# Substitutions in an antibody Fv against a mycobacterial monooxygenase

The target was the antibiotic biosynthesis monooxygenase of an unclassified Mycobacterium: MPVTVMLELRLKPDAVQAARELMHRTLQDTREFDGNLRTEVLVDDDDEAHWLIYELWDTVEHDEAYRAFRAGEGKVTELPPLLAAPPVKTRYTASDI

The starting antibody Fv, numbered sequentially along each chain, was: VH: QVQLVQSGAELKKPGSSVKVSCKASGYTSTNTWFNWVKQAPGQGLEWIGRILLEDGRTHYNQDFKDKATLTVDKSTNTAYMELSSLRSEDTAVYYCARRENPDKEDWGQGTLVTVSS VL: DIQMTQSPSTLSASVGDRVTITCKASENVYKLLSWYQQKPGKAPKLLIYGASNLHTGVPSRFSGSGSGTDFTLTISSLQPDDFATYYCGQTVRVPGTFGQGTKVEVK

Folding the sequences together gives this model.
Amino acid sequence: MPVTVMLELRLKPDAVQAARELMHRTLQDTREFDGNLRTEVLVDDDDEAHWLIYELWDTVEHDEAYRAFRAGEGKVTELPPLLAAPPVKTRYTASDI
Amino acid sequence: QVQLVQSGAELKKPGSSVKVSCKASGYTSTNTWFNWVKQAPGQGLEWIGRILLEDGRTHYNQDFKDKATLTVDKSTNTAYMELSSLRSEDTAVYYCARRENPDKEDWGQGTLVTVSS
Amino acid sequence: DIQMTQSPSTLSASVGDRVTITCKASENVYKLLSWYQQKPGKAPKLLIYGASNLHTGVPSRFSGSGSGTDFTLTISSLQPDDFATYYCGQTVRVPGTFGQGTKVEVK
Repeated sequence: MPVTVMLELRLKPDAVQAARELMHRTLQDTREFDGNLRTEVLVDDDDEAHWLIYELWDTVEHDEAYRAFRAGEGKVTELPPLLAAPPVKTRYTASDI
Repeated sequence: QVQLVQSGAELKKPGSSVKVSCKASGYTSTNTWFNWVKQAPGQGLEWIGRILLEDGRTHYNQDFKDKATLTVDKSTNTAYMELSSLRSEDTAVYYCARRENPDKEDWGQGTLVTVSS
Repeated sequence: DIQMTQSPSTLSASVGDRVTITCKASENVYKLLSWYQQKPGKAPKLLIYGASNLHTGVPSRFSGSGSGTDFTLTISSLQPDDFATYYCGQTVRVPGTFGQGTKVEVK
């Protein structure tokens, strides 16, 4: 069962361009990771420093493996300095509504 | 109810090409990968690549990047693999495989491609 | 590339025996490790996904364990239907790779 992950990023206003460059590289790896079906960056129309990263994963296990990768060998150490607040991650399952 | 049905066996001459099909039925989503696997006579399993039905994104084993071309037809729920410049070592059974959900993975019945002069 | 090394390559066993097959990955595959059974002339059949989860319809005598790089498939009491070749496989990193296989044959 595919799962959806929303990762909310609140960037420092002066870090937007640096974050664009960093996430361009970072999300290439995400899209190549086993089970990634889709990854998109959504930018708030009213705040260019407020992003939602939409990820679609084949299974919960693929999402969990990807998170373990990012907690270890794939850690993105350049990201925290660019943030105005901690990232917020929420996982969803599609409904038949 | 989900099935992968592959095209029939092929007998080919060296230097020619072949296109193998893998039609999925009973699936509810296009957001899964078709994987392709080679098994030469008496040998183990060798991963060729995968293609996402939704948008055609591909990942290839570098050993096959000049041999195999993967495509999909989303409207017919069908994956294709074309093998070019066939040689005798391309003689093998070729499988497609797809997962519907974490506890259900389907393999096609295999397609024997024989290359002989 | 992640190399998958199975042990043993061939195993002679009798009905009722406990069979253990190991798979070692050259790099971390987390728990994204699958076990397959293949009989001559047939497609591979998924037995275990996510290292330890039984695929639907697989008898409970099959079990899997491990994470990271070291994995085990166990058949608690071998049955006549279990003489086959077994493969481990990963697709975590491109290219996907399989172990060389373990043939379980009648003693």

All structures and binding outcomes described here were predicted by computation, and none was measured.

## Round 1: heavy-chain Glu105→Tyr

The starting design served as the first baseline. Heavy-chain Glu105→Tyr changed a CDR-H3 residue that had no stable contact with the target.

The substitution was expected to enhance affinity, and the variant became the baseline. Tyrosine made no lasting contact either, so the contacts did not explain the gain.

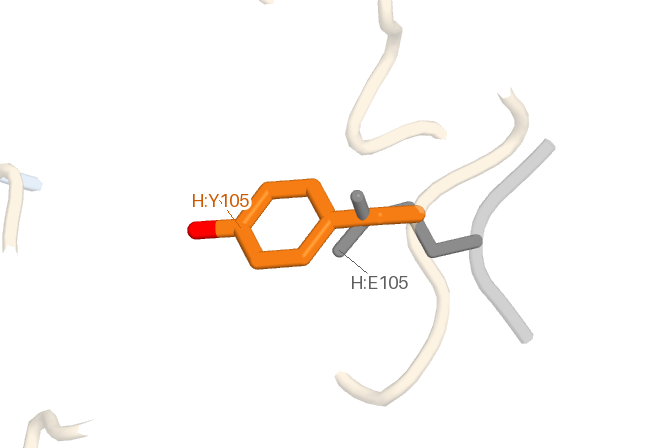
Heavy-chain Glu105→Tyr, with the old side chain gray and the new one orange; target residues, blue in close-ups, are too distant to appear here. The close-ups each come from a single predicted structure, whose polar contacts are dashed; some don't hold up in repeat predictions, and the text doesn't count them.

## Round 2: light-chain Arg93→Val

Light-chain Arg93→Val shortened a CDR-L3 side chain that rested against target Phe69.

Predicted affinity was about the same, and the baseline was kept. Valine lost that contact, but heavy-chain Trp33 gained a hydrogen bond to the target's Asn36 backbone, light-chain Asn53 gained one to target Glu61, and heavy-chain Arg50 packed against target Asp34. These additions may have offset the loss.

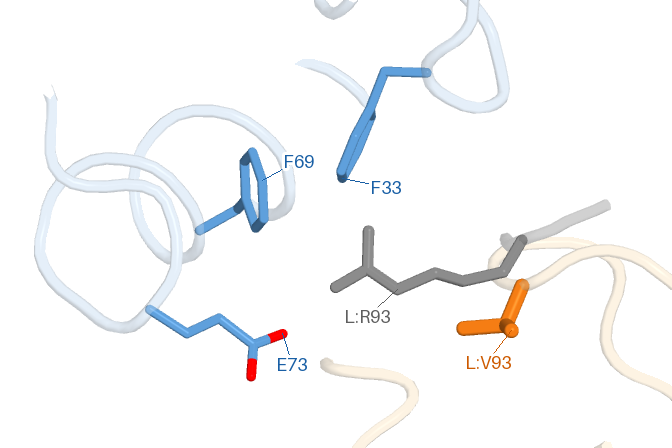
Light-chain Arg93→Val beside target Phe33, Phe69 and Glu73.

## Round 3: heavy-chain Arg50→Lys, Arg57→Gln, Arg99→Asp and Pro102→Val

In heavy-chain CDR-H2, Arg50→Lys replaced a salt-bridge partner of target Asp34, and Arg57→Gln replaced a hydrogen-bond donor to the target backbone at Arg31, Asn36 and Leu37. In CDR-H3, Arg99→Asp changed a residue salt-bridged to target Asp34 and Asp58, and Pro102→Val one that grazed target Thr59.

This variant was predicted to bind much more weakly and was set aside. It could not be placed reliably on the target. Putting a negative charge beside two aspartates plausibly caused repulsion, though no substitution was tested separately.

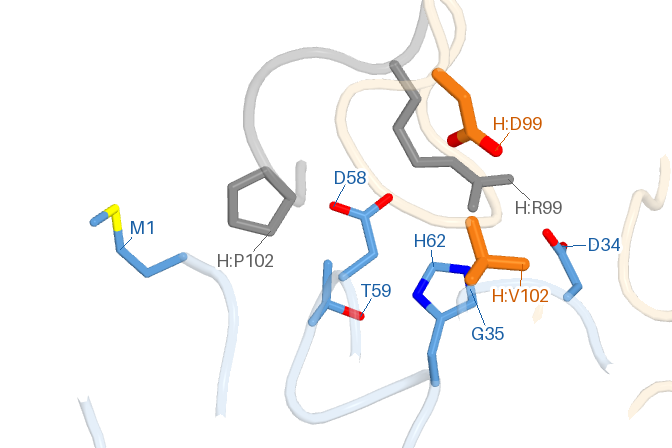
Heavy-chain Arg99→Asp and Pro102→Val, overlaid on the baseline pose near target Asp34, Asp58 and Thr59.

## Round 4: light-chain Tyr30→Ile

Light-chain Tyr30→Ile altered a CDR-L1 residue that lay against target Phe33, Ala65, Ala68 and Phe69 and hydrogen-bonded to Glu73.

A large drop in affinity was predicted, so tyrosine stayed. No dependable binding arrangement emerged. Isoleucine is hydrophobic but has neither a flat ring nor a hydroxyl, suggesting that this largely helical patch needed tyrosine's particular shape and polar tip.

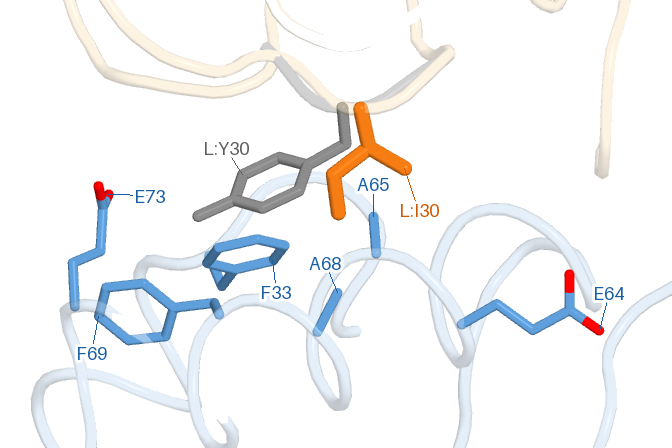
Light-chain Tyr30→Ile, overlaid on the baseline pose among target Phe33, Ala65, Ala68, Phe69 and Glu73.

## Round 5: light-chain Leu32→Asn

Also in CDR-L1, light-chain Leu32→Asn replaced a side chain nestled against His62 and Ala65 of a target helix.

The substitution was expected to reduce affinity sharply and was dropped. The modelled complex was too uncertain to yield contacts. Asparagine is close to leucine in size, so a likely cost was burying a polar amide without suitable hydrogen-bond partners.

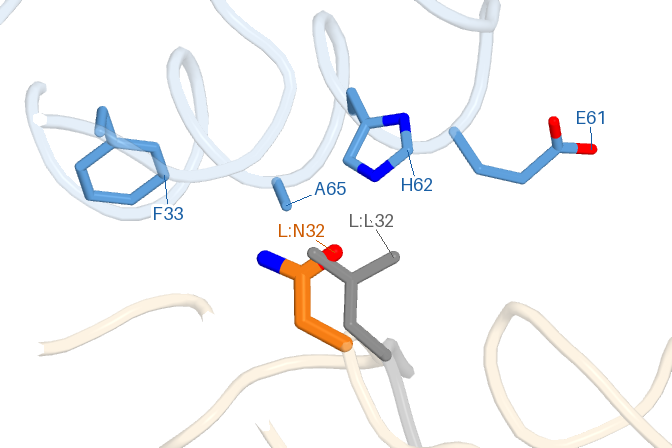
Light-chain Leu32→Asn with target Phe33, Glu61, His62 and Ala65.

## Round 6: heavy-chain Asn31→Leu, Leu52→Phe and Glu54→Asp; light-chain Thr91→Pro

Heavy-chain Asn31→Leu in CDR-H1 and Leu52→Phe in CDR-H2 changed residues touching target Leu37, while heavy-chain Glu54→Asp changed one with no regular partner. Light-chain Thr91→Pro replaced a CDR-L3 residue hydrogen-bonded to target Asp34.

The variant was predicted to bind more tightly, and all four substitutions entered the baseline. Heavy-chain Leu31 lightly brushed target Leu37, Arg38 and Leu56, heavy-chain Phe52 lay against Leu37, and heavy-chain Asp54 formed a salt bridge with Arg38. Light-chain Pro91 and Val94 packed against target Asp34 and Glu32, respectively. Meanwhile, heavy-chain Arg50 lost its salt bridge to target Asp34, and heavy-chain Arg57 came near the similarly charged target Arg31.

The new charge pair and nonpolar cover on the target's strands may have outweighed those costs, but the credit belonged to the set.

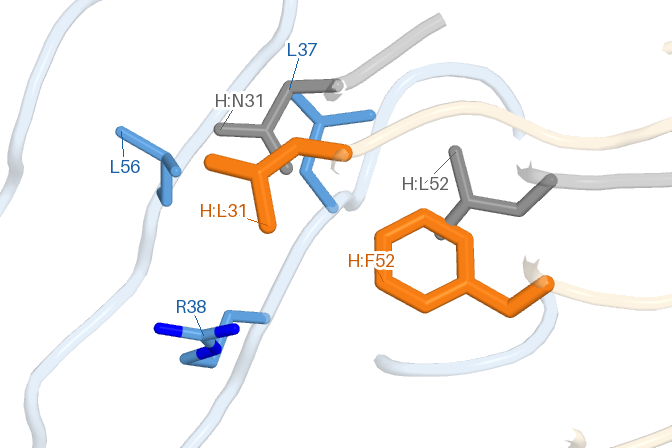
Heavy-chain Asn31→Leu and Leu52→Phe beside target Leu37, Arg38 and Leu56.

## Round 7: light-chain Val29→Thr and His55→Phe

Light-chain Val29→Thr in CDR-L1 and His55→Phe in CDR-L2 both changed residues without persistent target contacts.

Together they were expected to enhance affinity, and both were carried forward. Neither new residue engaged the target, but light-chain Leu32 now reached target Asp34, and heavy-chain Arg57 no longer sat close to target Arg31. An indirect adjustment of the interface was a possible cause.

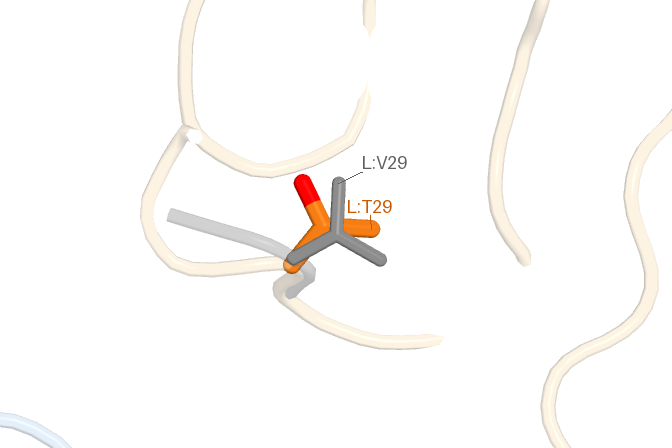
Light-chain Val29→Thr, with no target residue near enough to draw.

## Round 8: heavy-chain Leu31→Thr, Phe52→Ile and Arg99→Glu; light-chain Asn28→Asp

Heavy-chain Leu31→Thr changed the residue skimming target Leu37, Arg38 and Leu56, and heavy-chain Phe52→Ile the ring resting on Leu37. Heavy-chain Arg99→Glu reversed the charge paired with target Asp34 and Asp58. Light-chain Asn28→Asp altered a marginal contact with target Glu73.

Far weaker binding was predicted, leaving the baseline unchanged. The variant's position on the target was unresolved. Both new carboxylates would have faced acidic residues, making repulsion a reasonable explanation, although lost packing could also have contributed.

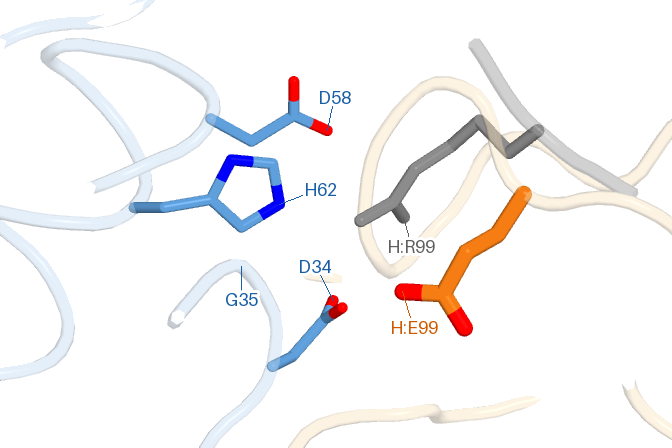
Heavy-chain Arg99→Glu, overlaid on the baseline pose near target Asp34, Gly35, Asp58 and His62.

## Round 9: heavy-chain Leu31→Ser and Arg50→Lys

Heavy-chain Leu31→Ser shrank the side chain bordering target Leu37, Arg38 and Leu56. Heavy-chain Arg50→Lys replaced a residue that by now hydrogen-bonded to the target's Glu32 backbone.

The pair was expected to reduce affinity greatly and was not retained. Ser31 only grazed target Leu37, and Lys50 only grazed target Glu32. Light-chain Leu32 also lost its contact with target Asp34. Heavy-chain Trp33 and Arg99 gained hydrogen bonds to the target's Asn36 backbone and His62, respectively, and heavy-chain Asp55 gained a salt bridge to target Arg38, apparently without compensating.

Lysine preserved the charge but perhaps lacked arginine's reach and hydrogen-bonding geometry. Its effect could not be separated from serine's.

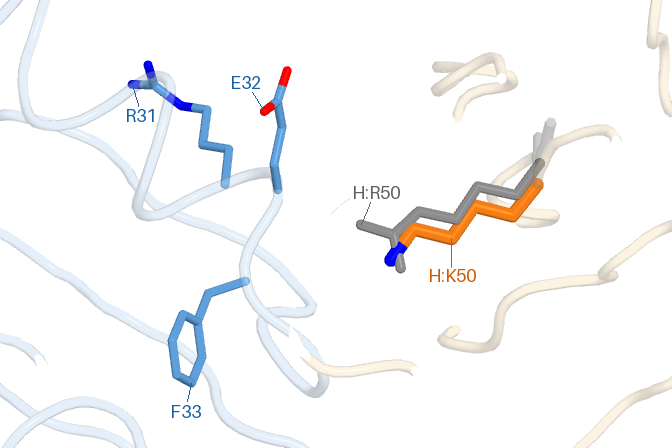
Heavy-chain Arg50→Lys with target Arg31, Glu32 and Phe33.

## Round 10: heavy-chain Thr58→Ala

Heavy-chain Thr58→Ala trimmed a CDR-H2 residue that did not consistently touch the target.

Expected affinity was essentially unchanged, and the baseline kept threonine. Alanine also stayed clear of the target, consistent with a side chain that contributed little to the interface.

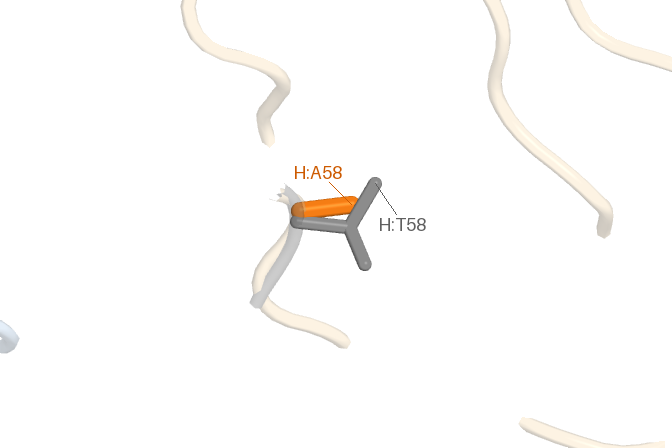
Heavy-chain Thr58→Ala, with no target residue within drawing distance.

## Round 11: light-chain Tyr30→Trp

Light-chain Tyr30→Trp enlarged the ring that contacted target Ala65, Ala68, Phe69 and Glu73 and hydrogen-bonded to the last of these.

The variant was predicted to bind far more weakly and was discarded. Tryptophan kept those neighbors and added target Phe33, but the hydrogen bond disappeared, as did the contact between light-chain Leu32 and target Asp34. Taken with the isoleucine result, this suggested that tyrosine's fit and hydroxyl mattered more than the amount of hydrophobic surface.

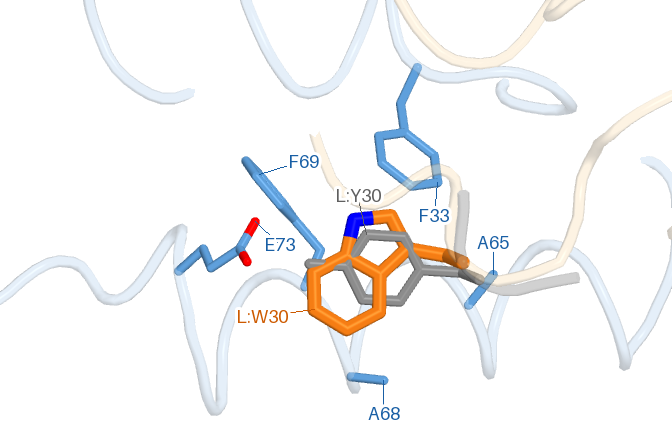
Light-chain Tyr30→Trp among target Phe33, Ala65, Ala68, Phe69 and Glu73.

## Round 12: heavy-chain Leu31→Tyr; light-chain Tyr30→Trp

Heavy-chain Leu31→Tyr changed the loose contact with target Leu37, Arg38 and Leu56. Light-chain Tyr30→Trp again replaced the residue spanning the target helix and Glu73.

Predicted affinity fell steeply, and neither was adopted. Heavy-chain Tyr31 settled against target Leu56. Light-chain Trp30 touched target Ala65, Ala68 and Phe69 but not Glu73, and light-chain Leu32 again lost target Asp34. Given round 11, tryptophan was probably sufficient to explain the decline.

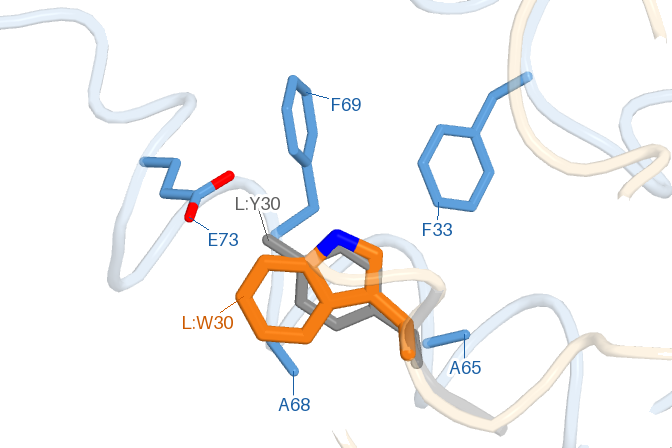
Light-chain Tyr30→Trp in the paired variant, beside target Phe33, Ala65, Ala68, Phe69 and Glu73.

## Round 13: heavy-chain Arg99→Tyr; light-chain Glu27→Ser

Heavy-chain Arg99→Tyr neutralized the salt-bridge partner of target Asp34 and Asp58. Light-chain Glu27→Ser removed a CDR-L1 negative charge lying close to target Glu73.

These substitutions were expected to reduce affinity substantially, so the baseline stood. Tyr99 made no stable target contact, Ser27 brushed target Glu73, and heavy-chain Trp33 gained a hydrogen bond to the target's Asn36 backbone. Losing the salt bridges probably outweighed any relief of repulsion, a loss that would also fit rounds 3 and 8.

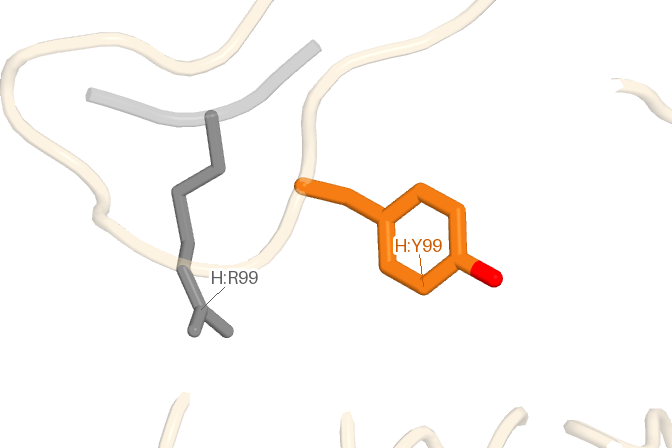
Heavy-chain Arg99→Tyr, with the baseline overlaid on the variant's pose and no target residue close enough to show.

## Round 14: heavy-chain Arg50→Tyr

Heavy-chain Arg50→Tyr exchanged the hydrogen-bond donor to the target's Glu32 backbone for an aromatic residue.

Binding was predicted to be much weaker, and arginine remained. No trustworthy placement was obtained. As with lysine, the replacement may have been unable to reproduce the way arginine's long side chain met the backbone.

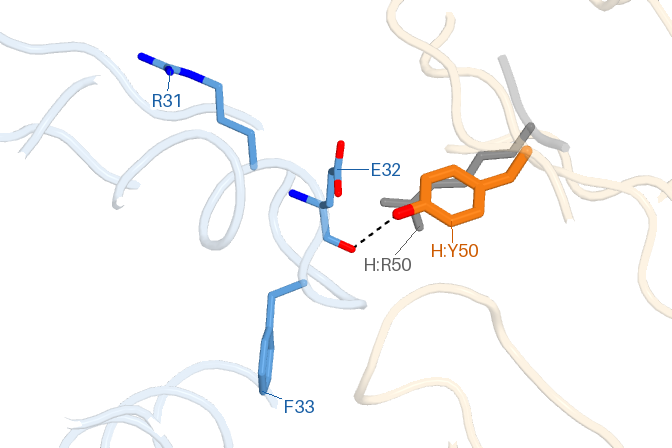
Heavy-chain Arg50→Tyr near target Arg31, Glu32 and Phe33.

## Round 15: light-chain Arg93→Ile and Val94→Lys

In CDR-L3, light-chain Arg93→Ile replaced a residue lying along target Phe33 and Phe69, and light-chain Val94→Lys one resting against target Glu32.

A large loss of affinity was expected, and the pair was left out. The new contacts could not be determined reliably. Because an earlier baseline had tolerated valine at position 93, the long, charged Lys94 was the likelier cause, though it was never tested alone.

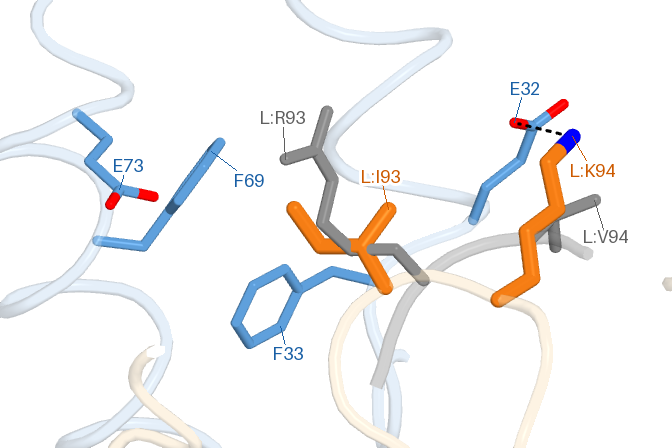
Light-chain Arg93→Ile and Val94→Lys with target Glu32, Phe33, Phe69 and Glu73.

## The resulting design

The best design overall was the baseline established in round 7: VH: QVQLVQSGAELKKPGSSVKVSCKASGYTSTLTWFNWVKQAPGQGLEWIGRIFLDDGRTHYNQDFKDKATLTVDKSTNTAYMELSSLRSEDTAVYYCARRENPDKYDWGQGTLVTVSS VL: DIQMTQSPSTLSASVGDRVTITCKASENTYKLLSWYQQKPGKAPKLLIYGASNLFTGVPSRFSGSGSGTDFTLTISSLQPDDFATYYCGQPVRVPGTFGQGTKVEVK

It carried heavy-chain Asn31→Leu, Leu52→Phe, Glu54→Asp and Glu105→Tyr, with light-chain Val29→Thr, His55→Phe and Thr91→Pro. It was predicted to bind far more tightly than the starting design, with moderate confidence in the modelled interface.

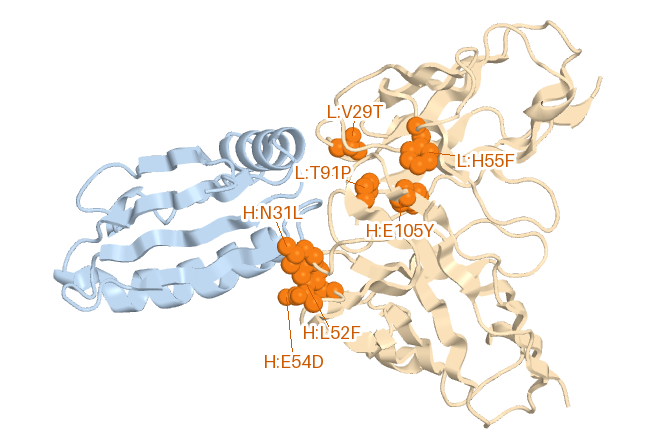
The whole final complex, with the target pale blue, the binder pale orange and side chains that differ from the start as orange spheres.

## What this target wants from a binder

Against the target helix bearing His62, Ala65, Ala68 and Phe69, the predictions favored a nonpolar leucine at light-chain position 32 and a tyrosine at light-chain position 30 that could also hydrogen-bond to target Glu73. At the target's Glu32 backbone, they favored heavy-chain Arg50. Single substitutions supported each of these preferences.

Evidence from combined substitutions pointed to heavy-chain Arg99 as the positive partner for target Asp34 and Asp58. It also favored, as a group, hydrophobic heavy-chain Leu31 and Phe52 near target Leu37, acidic heavy-chain Asp54 opposite target Arg38, and light-chain Pro91 against target Asp34. Heavy-chain Tyr105 and the light-chain Thr29 and Phe55 pair were favored without steady contacts of their own.

The predictions argued against acidic or neutral replacements for heavy-chain Arg99, a polar residue at light-chain position 32 and, more tentatively, lysine at light-chain position 94. Even seemingly conservative exchanges, namely tryptophan for light-chain Tyr30 and lysine for heavy-chain Arg50, appeared only in variants predicted to bind much more weakly.